# A nanobody interface on a Bacillota anti-sigma factor antagonist

The nanobody covered a largely helical surface of a Bacillota anti-sigma factor antagonist, where exposed leucine, isoleucine and threonine side chains were bordered by charged residues and a tyrosine-bearing loop. All structures and binding effects described here were computed, not measured, and may be mistaken.

Target sequence: MSFQIEKFIEDKKVRIVPVGDLDIVNSKGFKDEVLKLMDENQEILIDGEKLDYMDSTGLGVLISLYKKAKSTNSKLRLTKLKPNIYKLLDITGLNNVFEII

Starting nanobody: QVQLVESGGGVVQAGGSLRLSCAASGSGVRILAMAWYRQAPGNVRRLVAAILNGVPFTNYEDSVRGRFTISRDNAENTVSLQMNSLKPEDTAIYYCNVAYVRYGSTEALYSWGQGTQVTVSS

Backbone model:
Amino acid sequence: MSFQIEKFIEDKKVRIVPVGDLDIVNSKGFKDEVLKLMDENQEILIDGEKLDYMDSTGLGVLISLYKKAKSTNSKLRLTKLKPNIYKLLDITGLNNVFEII
Amino acid sequence: QVQLVESGGGVVQAGGSLRLSCAASGSGVRILAMAWYRQAPGNVRRLVAAILNGVPFTNYEDSVRGRFTISRDNAENTVSLQMNSLKPEDTAIYYCNVAYVRYGSTEALYSWGQGTQVTVSS
Repeated sequence: MSFQIEKFIEDKKVRIVPVGDLDIVNSKGFKDEVLKLMDENQEILIDGEKLDYMDSTGLGVLISLYKKAKSTNSKLRLTKLKPNIYKLLDITGLNNVFEII
Repeated sequence: QVQLVESGGGVVQAGGSLRLSCAASGSGVRILAMAWYRQAPGNVRRLVAAILNGVPFTNYEDSVRGRFTISRDNAENTVSLQMNSLKPEDTAIYYCNVAYVRYGSTEALYSWGQGTQVTVSS
């Protein structure tokens, strides 16, 4: 199963749609791509509609991206998280840290 | 199935310390996260602290930050909660919680321990 990243960029806003599983295999690539987009955009929306699975490595990437966004005064938001992914955020308390719309 | 065994609860005077332990056991699983929750009398169960497996991340409820420390023993699949400077408002049943997946599955599963009582007297 290949992991893919769909991107929709308009002005300084980008919606990023990870497709498949976010795990140790593809987490670095995903992180690096989002960081590049953050360098050129003020608003990043990560759309979880096609994100089937995320483990602790993938969650670690989201944490790193959140910290980067805070440090650069960029907006990072999450949306359309599937129940299994939202539950992982809930057990760790990260549902109160991330902006989920 | 992941089975959880909590220990370390008890009665302590305000200002004292306790260390809770939670051992997770089970075959054919990969642990994603472990956490401590607590439930005070008449209240809902609330997160106290959480730790991710395999990445350097911990999270704490504001009221315990700086007093409680969650840690993981890699060799024993055990999570601990060091509770210092205890206050009467820390009195609660403390529950261990684990998020895990079975090998070959992407469905996250969750288990709770039976709880251990912590009572802080003034």

Numbering is sequential along each chain, not by antibody convention. Initially, the binder's CDR1 loop met target Tyr53, Asp55 and Leu88, and CDR2 covered target Ser56, Leu59, Ile63, Thr92 and Leu94. CDR3 lay against target Tyr53, Lys87 and Ile91, while framework Tyr37 hydrogen-bonded to the target backbone at Asp90 and Ile91.

## Around the target's Tyr53 loop

The L32R/N97T mutant was predicted to bind about as well as the starting design and was not kept. Binder Leu32 had rested against target Asp55 and Leu88, whereas arginine only grazed that area. Binder Thr97 preserved the contact with target Ile91, but binder Arg30 lost its salt bridge to target Asp55.

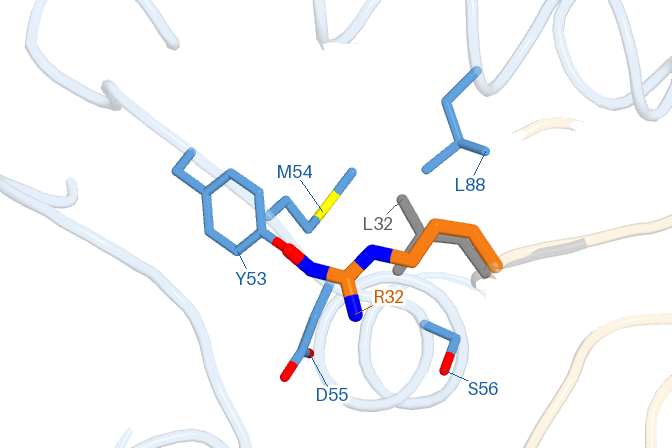
L32R near target Tyr53, Asp55 and Leu88, with the old side chain gray, the new one orange and target residues blue. In every panel, a dashed line is a polar contact in that particular model; the text follows the consensus of the predictions, so the two can differ.

The T106K mutant was predicted to bind more avidly than the starting design and became the best design so far. In CDR3, threonine had touched only target Tyr53. Lysine retained that contact, reached target Asp52 and formed a salt bridge with target Asp21, while its backbone bonded to target Asn84. A long, positive side chain probably suited this acidic edge.

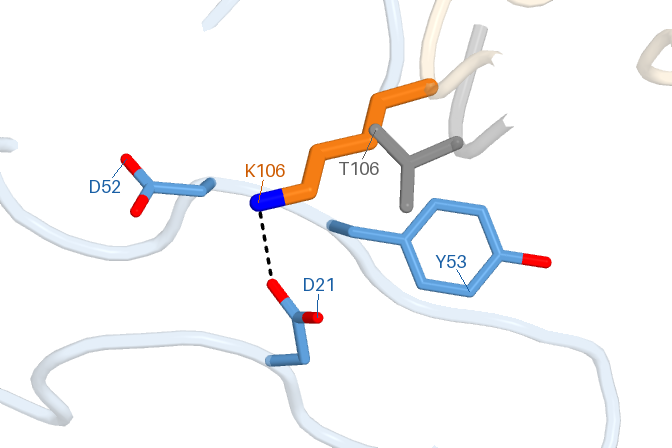
T106K beside target Asp21, Asp52 and Tyr53.

The R30N/L32F/A108G mutant was expected to bind more weakly than the best design so far and was dropped. Binder Phe32 spread onto target Tyr53 and Ser56, but Asn30 lost arginine's bonds to target Tyr53 and Asp55. In CDR3, Gly108 gave up alanine's backbone hydrogen bond to target Lys87. These losses may have outweighed the added packing.

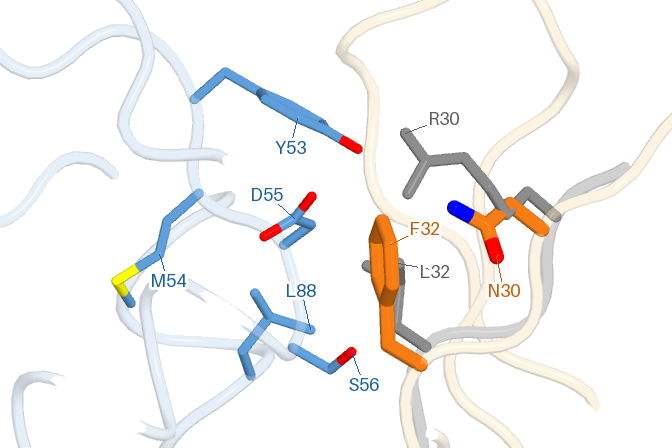
L32F and R30N near target Tyr53, Asp55, Ser56 and Leu88.

In predicted binding, the L32Q/N97Q mutant outperformed the best design so far, and both mutations were retained. Binder Gln32 stayed against target Leu88 and added hydrogen bonds to target Tyr53 and the Met54 backbone, while binder Gln97 still touched target Ile91. An amide at 32 plausibly suited the polar loop, although neither mutation was tested alone. The gain came despite loss of binder Arg30's salt bridge.

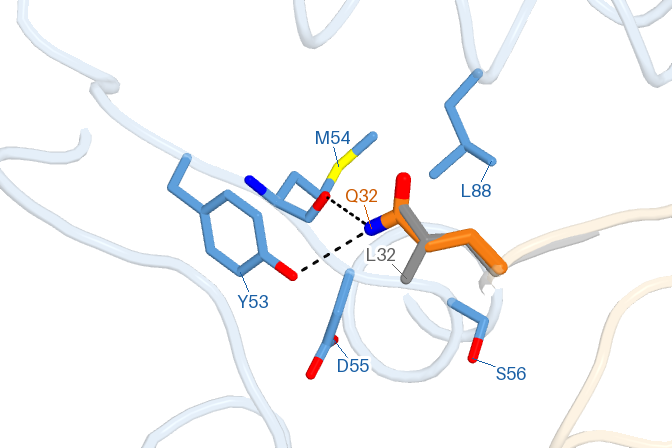
L32Q beside target Tyr53, Met54 and Leu88.

## The helical surface around target Ile91 and Thr92

The A50G/Q97L mutant was modelled as a worse binder than the best design so far and was discarded. Glycine removed the CDR2 methyl group that had rested on target Thr92. Binder Leu97 still met target Ile91, but binder Ala33 and Ala35 no longer did, suggesting a looser fit around it.

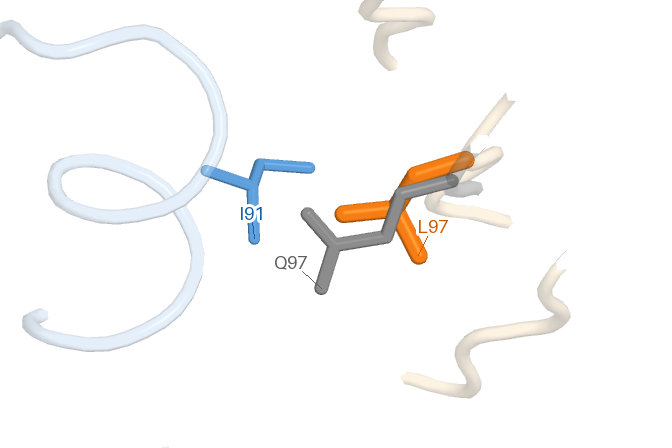
Q97L beside target Ile91.

For the R30F/L52P mutant, predicted binding deteriorated sharply, and neither mutation was kept. Binder residue 30 made only glancing contact before and after. In CDR2, proline kept leucine's contacts with target Leu59 and Thr92 but lost target Ser56, and binder Gln32 lost its bond to target Met54. Proline's short, constrained ring may have fitted poorly here.

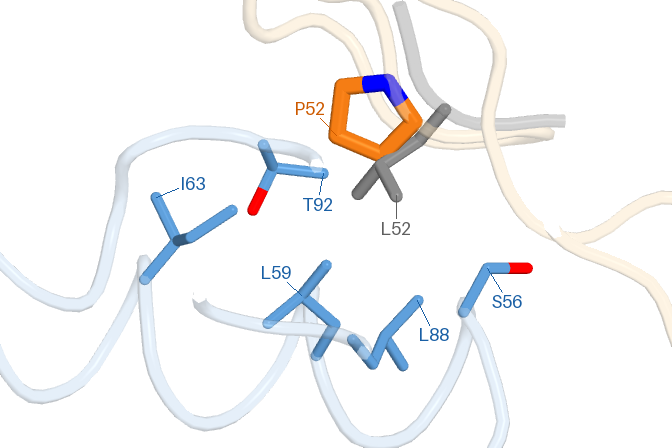
L52P among target Ser56, Leu59 and Thr92.

The A99Y/A108R/Y110G mutant was predicted to bind far less avidly than the best design so far and was rejected. Binder Gly110 lost tyrosine's hydrogen bonds to target Asp90 and the Lys87 backbone. Binder Arg108 engaged target Asn84 and Leu88 but also released Lys87, while binder Tyr99, despite its bulk, still touched only target Ile91. Losing the hold on this helix was a plausible cause.

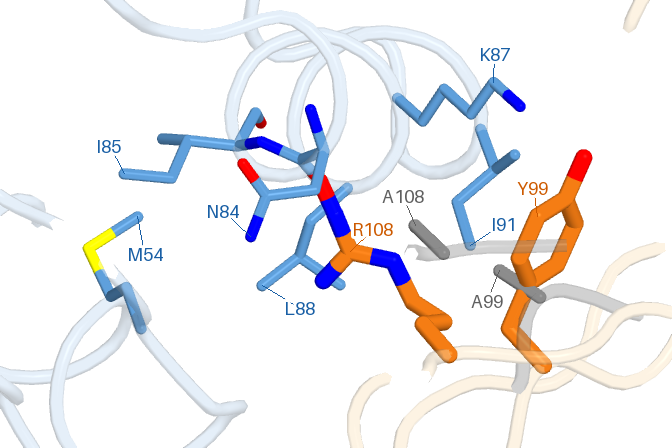
A108R and A99Y near target Asn84, Lys87, Leu88 and Ile91.

The Q97N/A99L mutant was expected to bind more tightly than the best design so far and replaced it. Binder residue 97 returned to asparagine, still against target Ile91. Where binder Ala99 had reached only that isoleucine, leucine also met target Lys87 and Leu88. Fuller nonpolar packing was the likelier explanation, though the mutations were not separated.

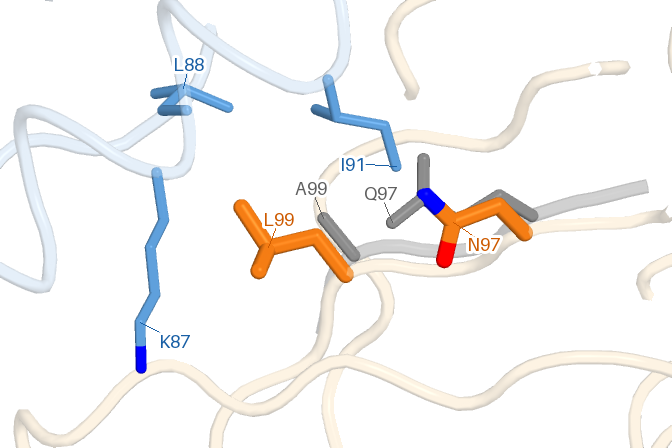
A99L and Q97N beside target Lys87, Leu88 and Ile91.

In computed binding, the L99A/A108G mutant underperformed the best design so far and was set aside. Binder Ala99 retreated to target Ile91 alone, and binder Gly108 lost the backbone bond to target Lys87. Shortening both side chains probably left this helix less well covered.

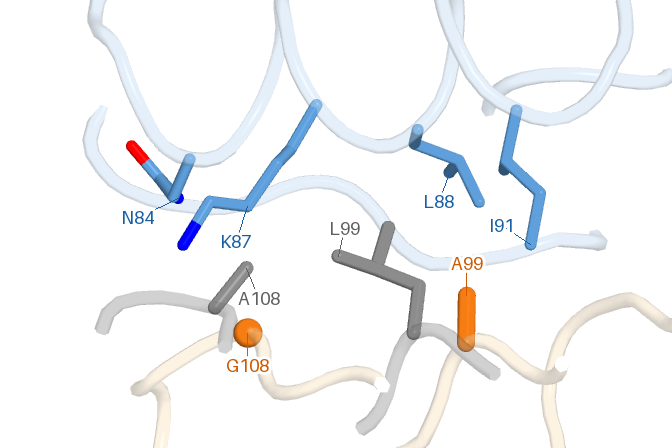
L99A and A108G near target Asn84, Lys87, Leu88 and Ile91.

The A33G/L52V/L99F mutant was modelled as a far worse binder than the best design so far and was dropped. Binder Gly33 lost contact with target Ile91, and binder Val52 fell short of target Thr92. Binder Phe99 met target Leu88 and Thr92 but left Lys87 and Ile91. Shape therefore seemed to matter here as well as hydrophobicity.

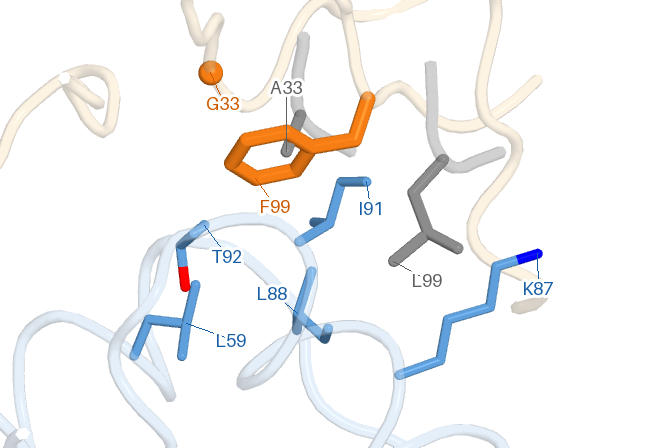
L99F and A33G near target Lys87, Leu88, Ile91 and Thr92.

## The borders of the nonpolar patch

For the A108Y mutant, predicted binding remained essentially unchanged, so alanine stayed. Binder Tyr108 reached beyond target Asn84 and Lys87 to hydrogen-bond with target Tyr53 and the Met54 backbone. Binder Gln32 lost those same bonds and turned to target Ser56, so the new contacts may largely have replaced existing ones.

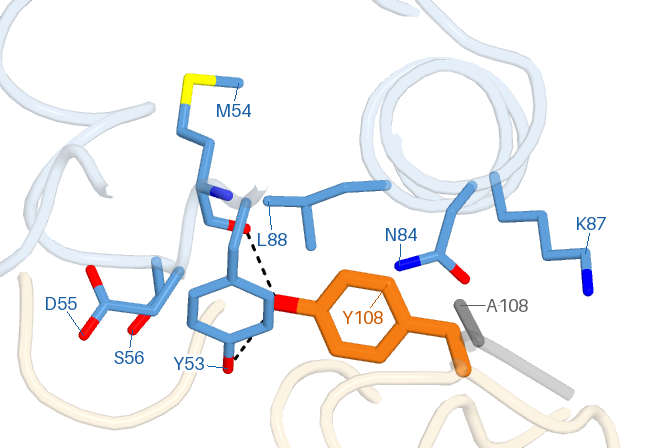
A108Y among target Tyr53, Met54, Asn84 and Lys87.

The F57D/V101G/A108Y mutant was predicted to bind more avidly than the best design so far and was carried forward. In CDR2, Asp57 stayed against target Ile63 and exchanged phenylalanine's contacts with target Thr92 and Leu94 for a salt bridge to target Lys67. Binder Gly101 no longer touched target Tyr53, which binder Tyr108 now engaged. Because A108Y alone had been neutral, the gain perhaps came from the charge pair, from extra room for the tyrosine, or from both.

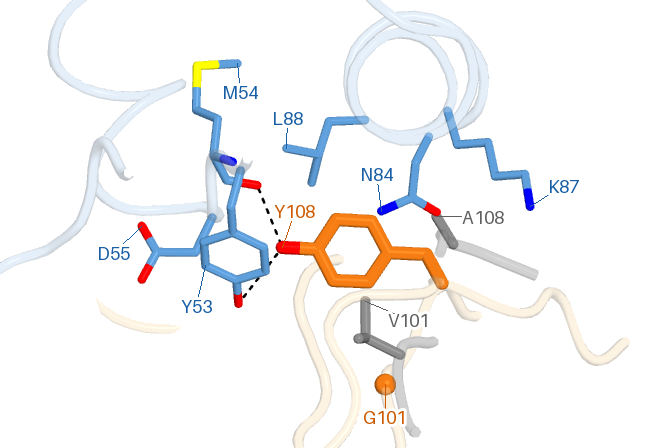
A108Y and V101G near target Tyr53, Met54, Asn84 and Leu88.

The N53Y mutant was expected to bind about as tightly as the best design so far and was not adopted. This CDR2 residue bonded to target Ser56 through its backbone both before and after, which probably explained why the side chain mattered little.

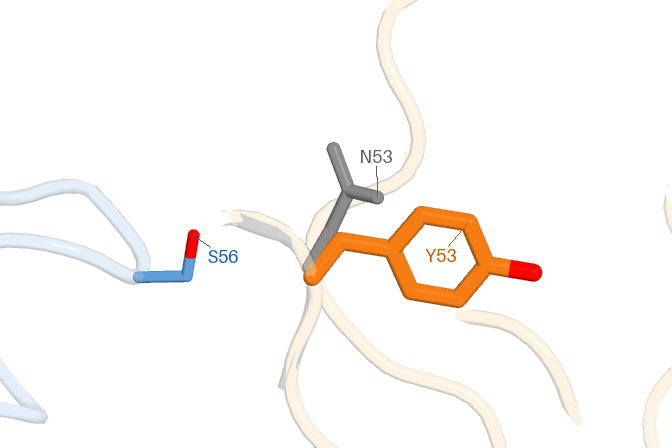
Binder N53Y beside target Ser56.

## Around target Leu59 and Leu88

In predicted binding, the L52V/L99D mutant fell far short of the best design so far and was rejected. Binder Leu52 had covered target Ser56, Leu59 and Thr92, and binder Leu99 had covered target Lys87, Leu88 and Ile91. The mutant could not be placed reliably on the target, so its contacts offered no explanation. A charge against nonpolar surface was one possible cost.

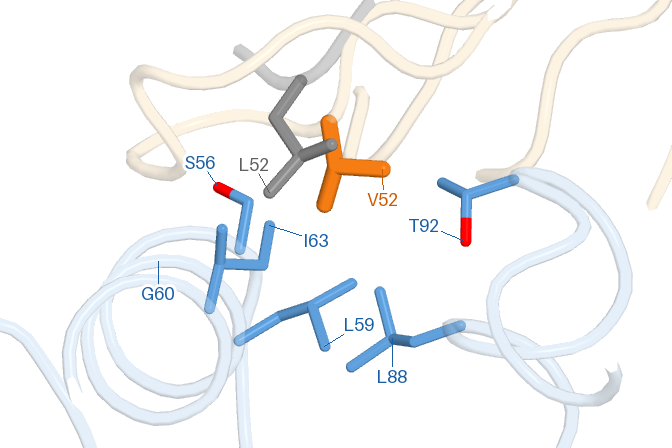
L52V, with the mutant laid onto the earlier design's pose, near target Ser56, Leu59 and Thr92.

The L99N/Y108F mutant was modelled as a much worse binder than the best design so far and was discarded. Binder Asn99 kept only the contact with target Ile91. Binder Phe108, lacking the hydroxyl, lost the bonds to target Tyr53 and Met54, and its backbone released target Asn84 and Lys87. Reduced packing and lost hydrogen bonding could both have contributed.

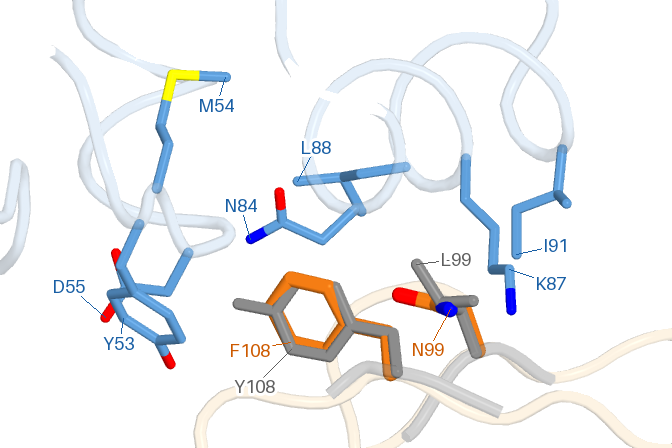
Y108F and L99N near target Tyr53, Met54, Asn84, Leu88 and Ile91.

For the L52D mutant, predicted binding deteriorated greatly, and leucine was retained. Binder Asp52 kept contact with target Thr92 but lost Ser56 and Leu59, and binder Asp57 came away from target Ile63. This single mutation suggested that the site needed nonpolar bulk and poorly accommodated a carboxylate, which is costly to remove from water.

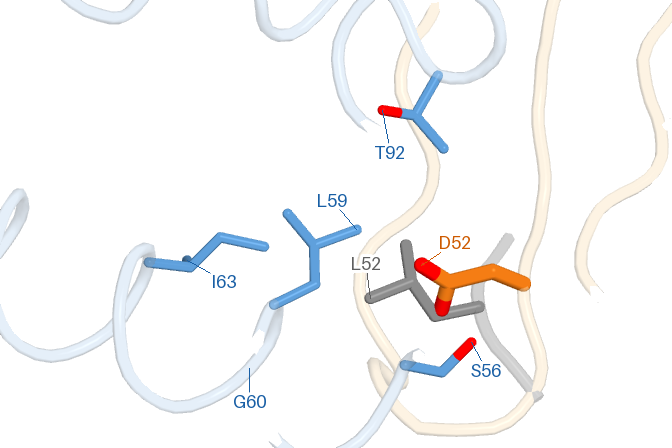
L52D among target Ser56, Leu59, Ile63 and Thr92.

## The whole interface

The best design overall carried L32Q, F57D, A99L, V101G, T106K and A108Y. It was predicted to bind far better than the starting nanobody, with a confidently modelled interface.

Final nanobody: QVQLVESGGGVVQAGGSLRLSCAASGSGVRIQAMAWYRQAPGNVRRLVAAILNGVPDTNYEDSVRGRFTISRDNAENTVSLQMNSLKPEDTAIYYCNVLYGRYGSKEYLYSWGQGTQVTVSS

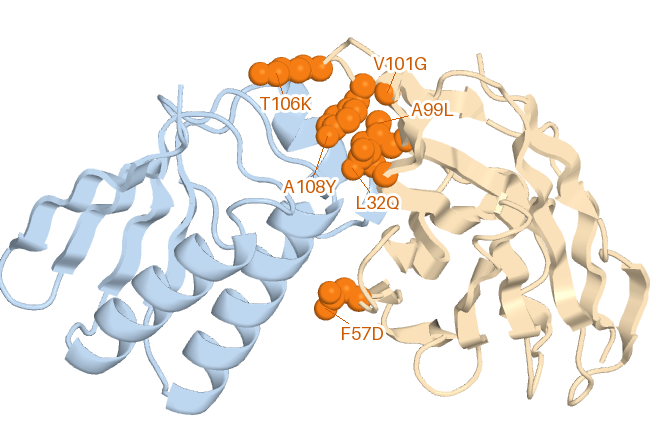
The final complex, with the target pale blue, the binder pale orange and side chains that differ from the start as orange spheres.

The predictions favored a close-fitting aliphatic center, with binder Leu52 against target Leu59 and Thr92, binder Leu99 across target Lys87, Leu88 and Ile91, and alanines retained at binder positions 33 and 50. Around it they favored hydrogen-bonding side chains: binder Gln32 at target Ser56, binder Tyr108 at target Tyr53 and Met54, and binder Tyr110 at target Asp90. At the edges they favored complementary charges, with binder Lys106 facing target Asp21 and binder Asp57 facing target Lys67, though only the lysine's benefit was isolated.

The clearest change to avoid was aspartate at binder position 52. On the less direct evidence of combined mutations, the predictions also disfavored binders with proline or valine at 52, aromatic or polar residues at 99, or glycine at 33, 50, 108 or 110.